This site on a ryanodine receptor Ryr domain-containing protein poses a problem of fit. Its helices expose alanines, valines and leucines among polar groups, so a binder must cover shallow, greasy ground without burying an unpartnered charge. Our starting point is a 69-residue minibinder that lays its strands across them.

Target: MDDSKVEACARAAHEANRAYCIALGDHSQAPWDIAPEWQRHSVREGVRGALAGNSPEQSHDGWCRLKVAEGWAWGAVKDPEAKTHPCLVPYDALPPEHKAKDRLFLTVVRSVAAALGLPIQYAGGGHSVGVAPKASSISTSGFPAVKPTGDGG

Starting binder: MKKEDIELKFKNKINDKDKLFLVKYKGNALLFKYSDGEVYPIEEALKPSEISYEEIKELAKEIYKYFLD

Predicted complex (target, then binder):
Amino acid sequence: MDDSKVEACARAAHEANRAYCIALGDHSQAPWDIAPEWQRHSVREGVRGALAGNSPEQSHDGWCRLKVAEGWAWGAVKDPEAKTHPCLVPYDALPPEHKAKDRLFLTVVRSVAAALGLPIQYAGGGHSVGVAPKASSISTSGFPAVKPTGDGG
Amino acid sequence: MKKEDIELKFKNKINDKDKLFLVKYKGNALLFKYSDGEVYPIEEALKPSEISYEEIKELAKEIYKYFLD
């Protein structure tokens, strides 16, 4: 896979997510060029998942699986010390704005990839590549003090 | 539709011929692409039900006019 094209996808997806978060009142995400390397690596892995054909649901489910493996559980408030997160619910139970972040990531990655001639493995192409829902992790991992809604839905 | 009611939140120049735009309009974020000389929406799930298809088409025209370069 062409690393420079993956990088372009990652940058675009990160900045689109940051802009979307700002539109929702969340200014906590750093610009791509000053984001920590672990975050940039995480976004690149999310790009690889998108190019392997992950659906928004598959991306979210993978993020949940990683968080659960790291000891996180559902909680009404995102709390990194308690390891609770309100989005640790099935995809169908996510609020629309969180589903939109997952779709935004995939749409941006695939739009950039198509424009750059980077192949995309479409649905019928087999199983999703391992769990790499980096976009979901990135969209939630940088929240310093966002008050989520209290409903577990 | 006024230019000042459209907030450009994100613009990505992929290359000379392809660009992405995220705009905020009526409190909603909408994703558009410029490709092949046209601006069009590319993510329907970001389109809230209170923004009509005709408004989406008008937004595309305003992006082309004011935000393309």
């Amino acid at each position: 896979m062409d690393d420079s094209k993956v990088e372009a996808c990652a940058r675009a997806a990160h900045e689109a997510n940051r802009a979307y978060c700002i539109a929702l009142g969340d200014h906590s995400q750093a610009p791509w060029d000053i984001a920590p390397e672990w975050q940039r690596h995480s976004v690149r892995e999310g790009v690889r998942g998108a190019l392997a054909g992950n659906s928004p649901e598959q991306s979210h489910d993978g993020w949940c699986r990683l968080k659960v493996a790291e000891g996180w559980a559902w909680g009404a408030v995102k709390d990194p010390e308690a390891k609770t997160h309100p989005c640790l619910v099935p995809y169908d139970a996510l609020p629309p704005e969180h589903k939109a972040k997952d779709r935004l990531f995939l749409t941006v990655v695939r739009s950039v990839a198509a424009a750059l001639g980077l192949p995309i493995q479409y649905a019928g192409g087999g199983h999703s590549v391992g769990v790499a829902p980096k976009a979901s992790s990135i969209s939630t991992s940088g929240f310093p003090a966002v008050k989520p809604t209290g409903d577990g839905g | 539709m006024k230019k000042e009611d459209i907030e450009l939140k994100f613009k990505n120049k992929i290359n000379d011929k392809d660009k992405l735009f995220l705009v905020k309009y009526k409190g909603n974020a909408l994703l558009f692409k410029y490709s092949d000389g046209e601006v069009y929406p590319i993510e329907e799930a970001l389109k809230p039900s209170e923004i009509s298809y005709e408004e989406i088409k008008e937004l595309a025209k305003e992006i082309y006019k004011y935000f393309l370069d």

All structures and binding effects here are computed, not measured, and may be mistaken. Each round alters the parent, the best design so far. Replaced residues belong to the binder, and the residues they touch to the target.

## Round 1: Asp18, Leu31, Ile42

We put asparagine in place of Asp18, histidine in place of Leu31 and alanine in place of Ile42. The originals touch Ala115, Thr107 with Val108, and Thr107, respectively. Were the binder to take these on, the predicted result would be a large loss of binding. No reliable pose emerges, perhaps because greasy cover over Thr107 is removed.

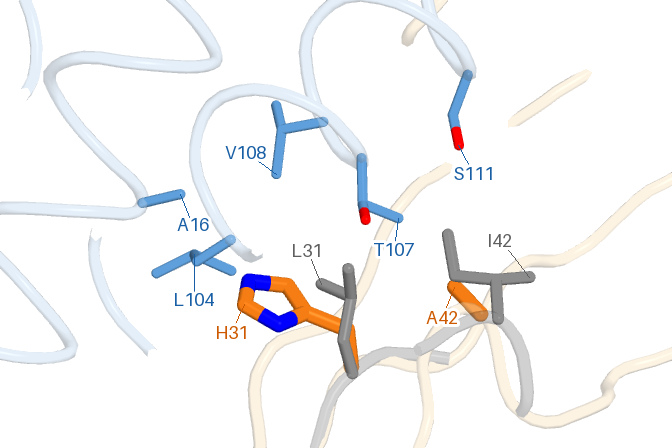
His31 and Ala42 overlaid on the parent's pose near target Thr107 and Val108, with old side chains gray, new ones orange and target residues blue. The close-ups each come from a single predicted structure, whose polar contacts are dashed; the text goes by what most predictions agree on, which may be fewer bonds.

## Round 2: Phe10, Ala29, Ile42

Methionine replaces Phe10, which rests on Ala12, Glu15 and Ala16; leucine replaces Ala29, against Tyr20; and valine replaces Ile42, against Thr107. In the model, the set seems not to matter. Met10 loses Ala12, Leu29 keeps Tyr20, and Val42 only grazes the target. Staying nonpolar may make these tolerable.

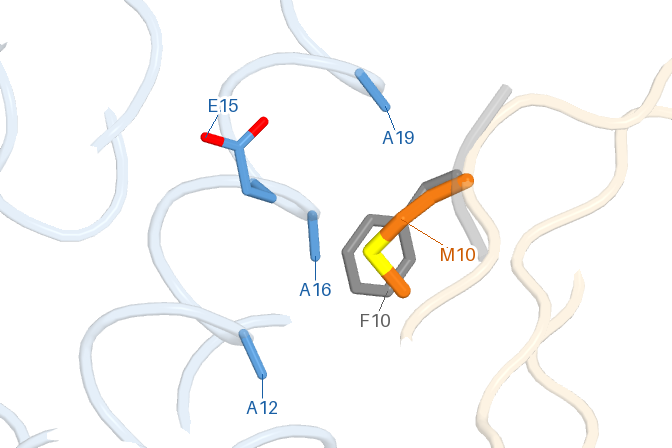
Methionine in place of Phe10, beside target Ala12, Glu15 and Ala16.

## Round 3: Asn15, Leu22, Glu43

Arginine replaces Asn15, which brushes Ala115 and Leu116; tyrosine replaces Leu22, on Ala19 and Tyr20; and asparagine replaces Glu43, which hydrogen-bonds to Thr107. The variant is predicted to be far looser than the parent. Its placement is uncertain, leaving crowding at 22 and a lost hydrogen bond as guesses.

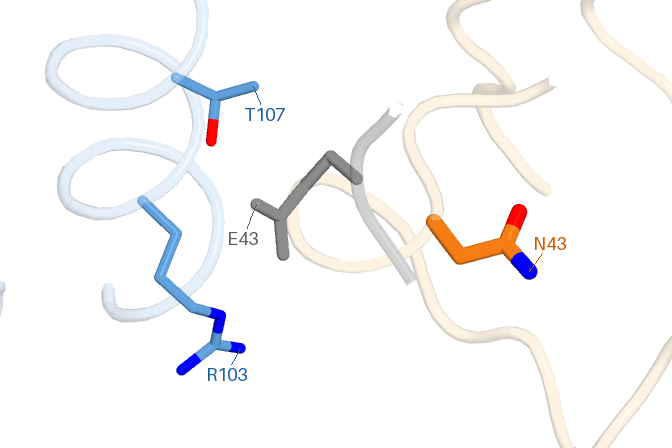
Asn43 overlaid on the parent's pose near target Arg103 and Thr107.

## Round 4: Leu31, Ala45

We try tryptophan in place of Leu31, over Thr107 and Val108, and glutamine in place of Ala45, against Arg103. The expected result is a large loss of binding. The model finds no convincing complex; either larger side chain might prop the surfaces apart.

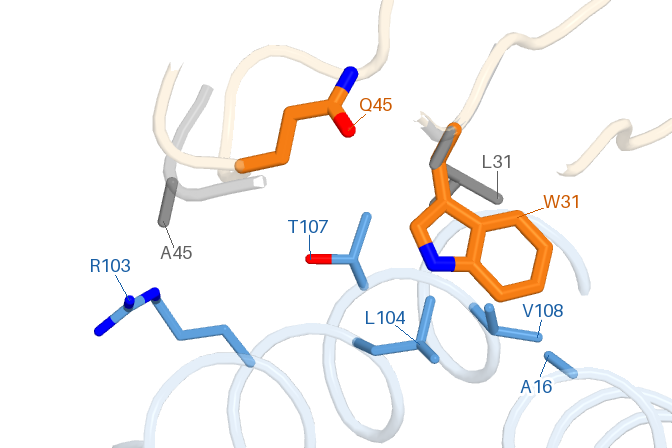
Trp31 and Gln45 overlaid on the parent's pose near target Arg103, Thr107 and Val108.

## Round 5: Tyr53

Aspartate goes in place of Tyr53, a helix residue with no lasting target contact. This seems to help predicted binding greatly, and the variant becomes the parent. Asp53 makes no lasting contact either. Elsewhere, binder Ala45 gains Leu104 and Thr107, binder Lys24 packs against Ala23, and binder Leu31 loses Thr107. The effect looks indirect, and the contacts leave its size unexplained.

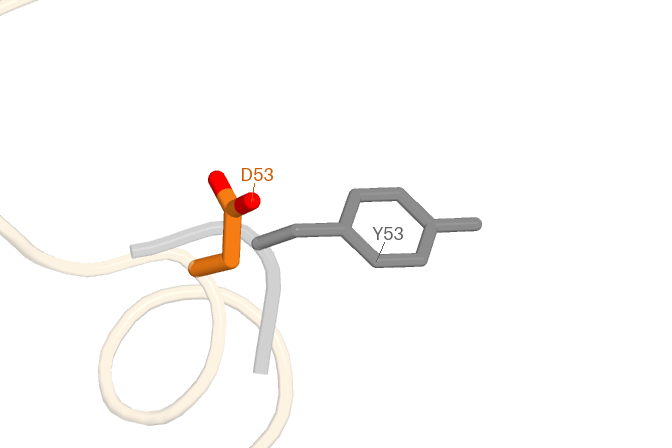
Aspartate in place of Tyr53, with no target residue close enough to draw.

## Round 6: Phe10, Ala45, Ser52

Tryptophan replaces Phe10, now on Ala12, Glu15, Ala16 and Ala19. Valine replaces Ala45, which touches Leu104 and Thr107 and hydrogen-bonds through its backbone to Arg103. Threonine replaces Ser52, which has no steady partner.

The variant is predicted to be tighter and becomes the parent. Trp10 additionally reaches Val108, while Val45 keeps the backbone bond and meets Tyr20, Ala100 and Leu104. Thr52 stays unengaged, and binder Glu43 gains a salt bridge to Arg103. Fuller nonpolar packing is plausible, though no replacement can be credited alone.

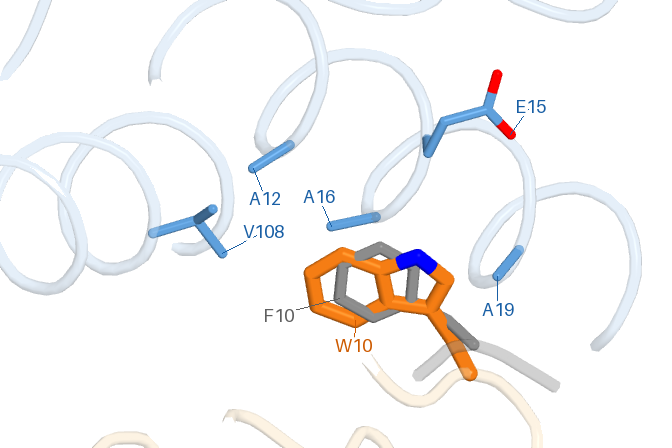
Tryptophan in place of Phe10, among target Ala12, Glu15, Ala16, Ala19 and Val108.

## Round 7: Leu20, Lys33, Leu46

Valine replaces Leu20, on Val108 and Ser111; isoleucine replaces Lys33, which hydrogen-bonds to Ser111's backbone; and isoleucine replaces Leu46, on Tyr20, Pro96 and Glu97. Were the binder to adopt these, predicted binding would fall sharply. No dependable pose results. Isoleucine cannot supply lysine's side-chain hydrogen bond, and branching near the backbone may spoil the packing.

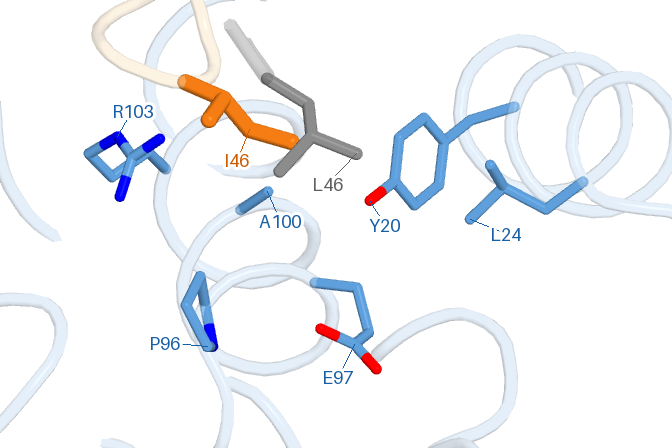
Ile46 overlaid on the parent's pose near target Tyr20, Pro96 and Glu97.

## Round 8: Asn12, Leu31

We place tryptophan at Asn12, which skims target Ala12, and histidine at Leu31, which covers Leu104, Thr107 and Val108. The pair seems to hurt modelled binding badly. Trp12 meets Arg11, Ala12 and Glu15, but His31 retains only Leu104. The binder shifts, and its Lys24 and Lys33 lose their hydrogen bonds. A polar ring probably suits this greasy patch poorly.

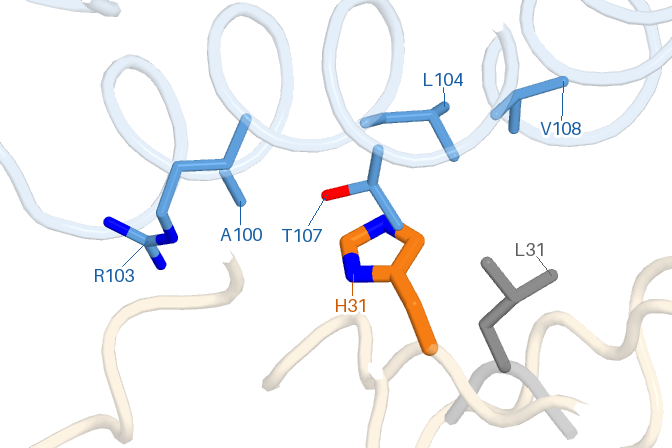
Histidine in place of Leu31, near target Leu104, Thr107 and Val108.

## Round 9: Trp10, Glu44

Phenylalanine returns in place of Trp10, which spans Ala12 to Val108, and proline replaces Glu44, which brushes Arg103. Binding is predicted to be much looser than the parent's. Phe10 gives up Ala19 and Val108, Pro44 still brushes Arg103, and binder Leu46 loses Pro96 and Glu97. The smaller ring, proline's distortion of a strand, or both could be responsible.

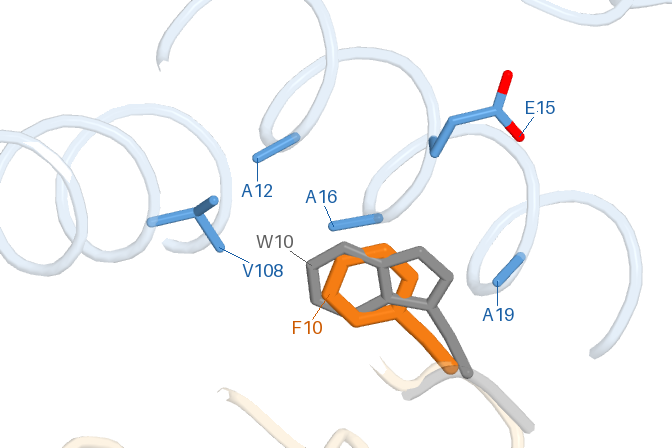
Phenylalanine in place of Trp10, near target Ala16, Ala19 and Val108.

## Round 10: Ala29, Pro48

We put isoleucine in place of Ala29, against Tyr20, and lysine in place of Pro48, a loop residue without a steady partner. The predicted result is improved binding, and both are carried forward. In a shifted pose, Ile29 adds Leu24, Lys48 forms a salt bridge with Glu97, and binder Leu22 gains Leu104. Extra packing and charge pairing may both contribute.

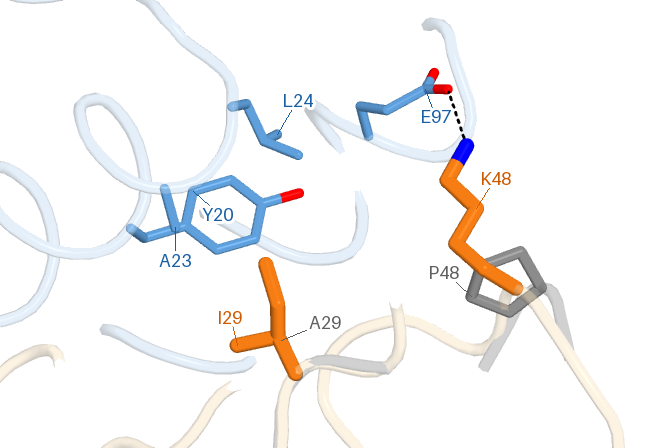
Ile29 and Lys48 near target Tyr20, Leu24 and Glu97, with the old binder overlaid on the new pose.

## Round 11: Glu43, Glu44, Lys48

Threonine replaces Glu43, which bonds to Arg103 and Thr107; tyrosine replaces the unengaged Glu44; and arginine replaces Lys48, paired with Glu97. Together they seem to hurt predicted binding severely. The pose moves, Arg48 keeps the salt bridge and Tyr44 finds Phe143, but Thr43 merely grazes Thr107 and Phe143. Losing glutamate's polar bonds is a likely cost.

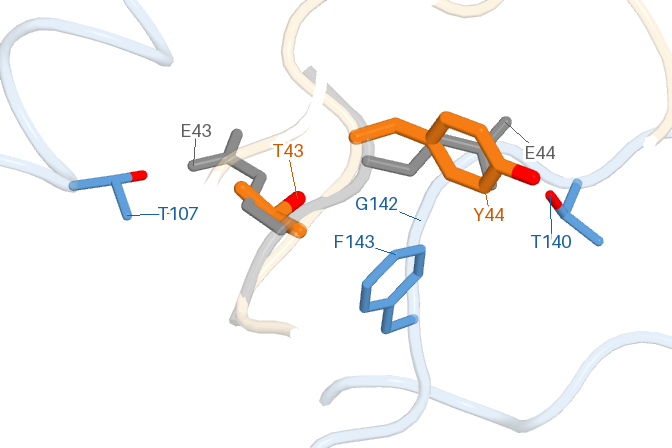
Thr43 and Tyr44 near target Thr107 and Phe143, with the old binder overlaid on the new pose.

## Round 12: Leu22, Leu31

Phenylalanine replaces Leu22, on Ala19, Tyr20 and Leu104, and tyrosine replaces Leu31, on Leu104 and Thr107. The variant is expected to bind far more loosely. Phe22 loses Leu104, Tyr31 hardly reaches the target, and binder Glu43 loses its polar bonds as the pose shifts. Rigid rings may fit poorly where leucines nestle.

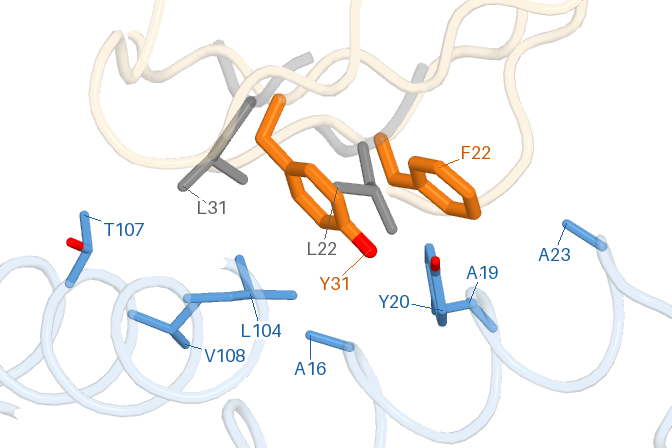
Phe22 and Tyr31 near target Ala19, Tyr20, Leu104 and Thr107.

## Round 13: Asp18, Leu22, Ser35

Asparagine replaces Asp18, against Ala115; phenylalanine replaces Leu22, on Ala19, Tyr20 and Leu104; and proline replaces Ser35, which lacks a steady contact. Were the binder to take these on, a large loss is predicted. No trustworthy pose appears. A ring at 22 is again suspect, though never tested alone.

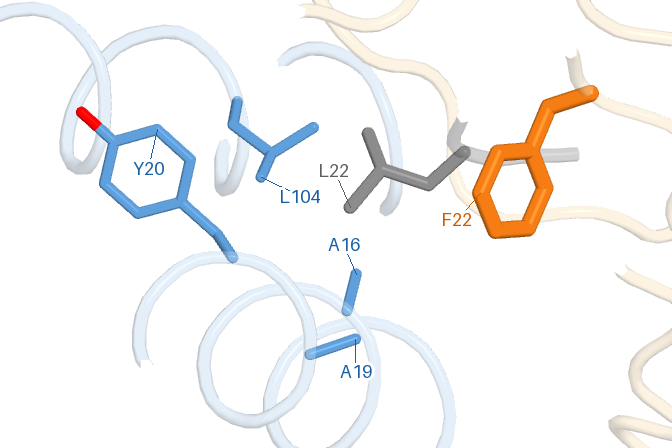
Phe22 overlaid on the parent's pose near target Ala19, Tyr20 and Leu104.

## Round 14: Ile29

Leucine goes in place of Ile29, which touches Tyr20 and Leu24. This seems not to matter for computed binding. The pose shifts, and Leu29 keeps Tyr20 while trading Leu24 for Ala23. Either isomer apparently serves.

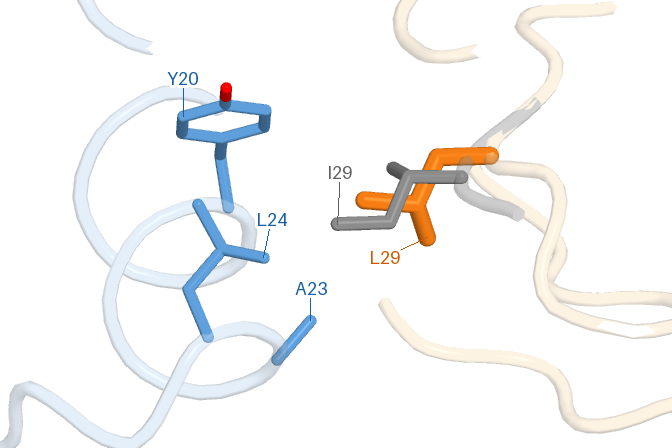
Leucine in place of Ile29, beside target Tyr20, Ala23 and Leu24.

## Round 15: Ile14

We try leucine in place of Ile14, on Val112, Ala115 and Leu116. The variant is predicted to be on par with the parent. Leu14 settles on Ser111 and Val112, suggesting some freedom of shape. Binder Glu43 loses its salt bridge in the shifted pose, so that bond may be dispensable.

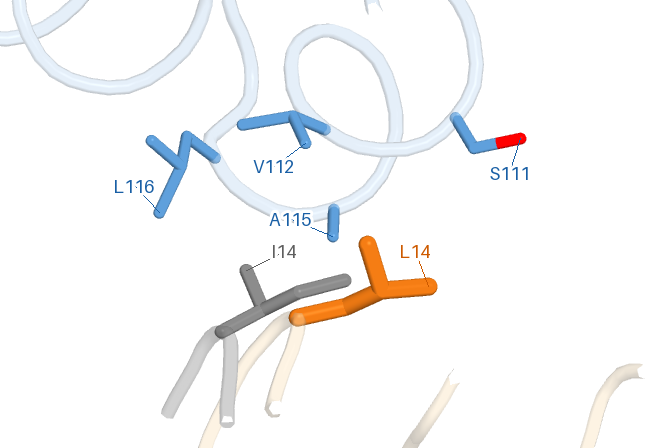
Leucine in place of Ile14, near target Ser111, Val112, Ala115 and Leu116.

## Round 16: Ala60

Asparagine replaces Ala60, a helix residue with no persistent target contact. The expected result is essentially unchanged binding. Although the pose shifts, Asn60 also stays unengaged, which probably explains the tolerance.

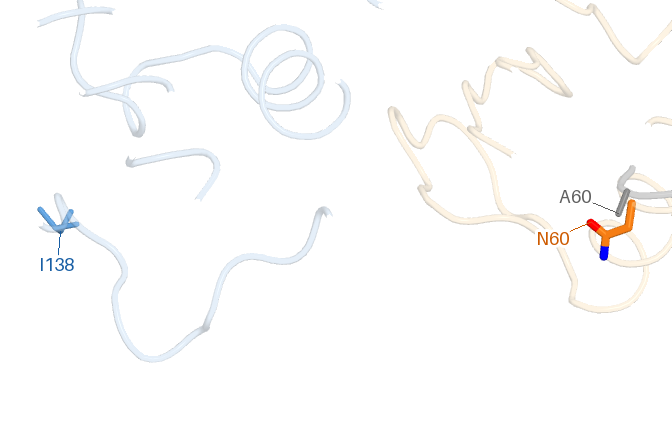
Asparagine in place of Ala60, with target Ile138 nearby.

## Round 17: Lys33, Ile42, Glu43

Glutamate replaces Lys33, now just brushing Ser111; tryptophan replaces Ile42, on Thr107; and aspartate replaces Glu43, bonded to Arg103 and Thr107. The set seems to hurt predicted binding. In a shifted pose, Glu33 hydrogen-bonds to Ser111 and Trp42 adds Val131 and Pro133, but Asp43 has no steady contact. Aspartate may be too short despite its matching charge.

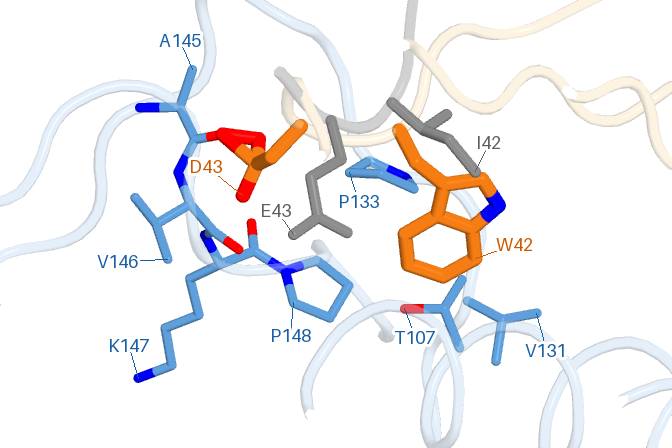
Trp42 and Asp43 near target Thr107, Val131 and Pro133.

## What this target wants

The best design comes from round 10 and carries Trp10, Ile29, Val45, Lys48, Thr52 and Asp53. It is predicted to bind far better than the start, with a confidently modelled interface.

Final binder: MKKEDIELKWKNKINDKDKLFLVKYKGNILLFKYSDGEVYPIEEVLKKSEITDEEIKELAKEIYKYFLD

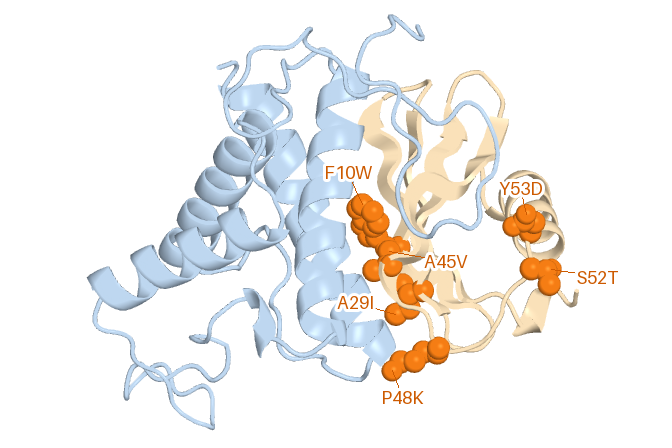
The final complex, with the target pale blue, the binder pale orange and side chains differing from the start as orange spheres.

The predictions favor a nonpolar binder face: tryptophan at 10 reaching across the target's alanines to Val108, leucines at 22 and 31 over Leu104, and valine at 45 near Tyr20 and Ala100. Binder positions 14 and 29 accept isoleucine or leucine, while Leu20, Ile42 and Leu46 complete the cover.

Around that face, they favor glutamate at binder position 43, long enough to reach Arg103 and Thr107, and lysine at 48 facing Glu97. Away from it, aspartate at 53 is preferred to tyrosine, the only gain traced to a single replacement.

They disfavor rings at binder positions 22 and 31 and shorter side chains at 43, although each was tried only alongside other replacements. New contacts at the rim did not rescue variants that gave up these central ones.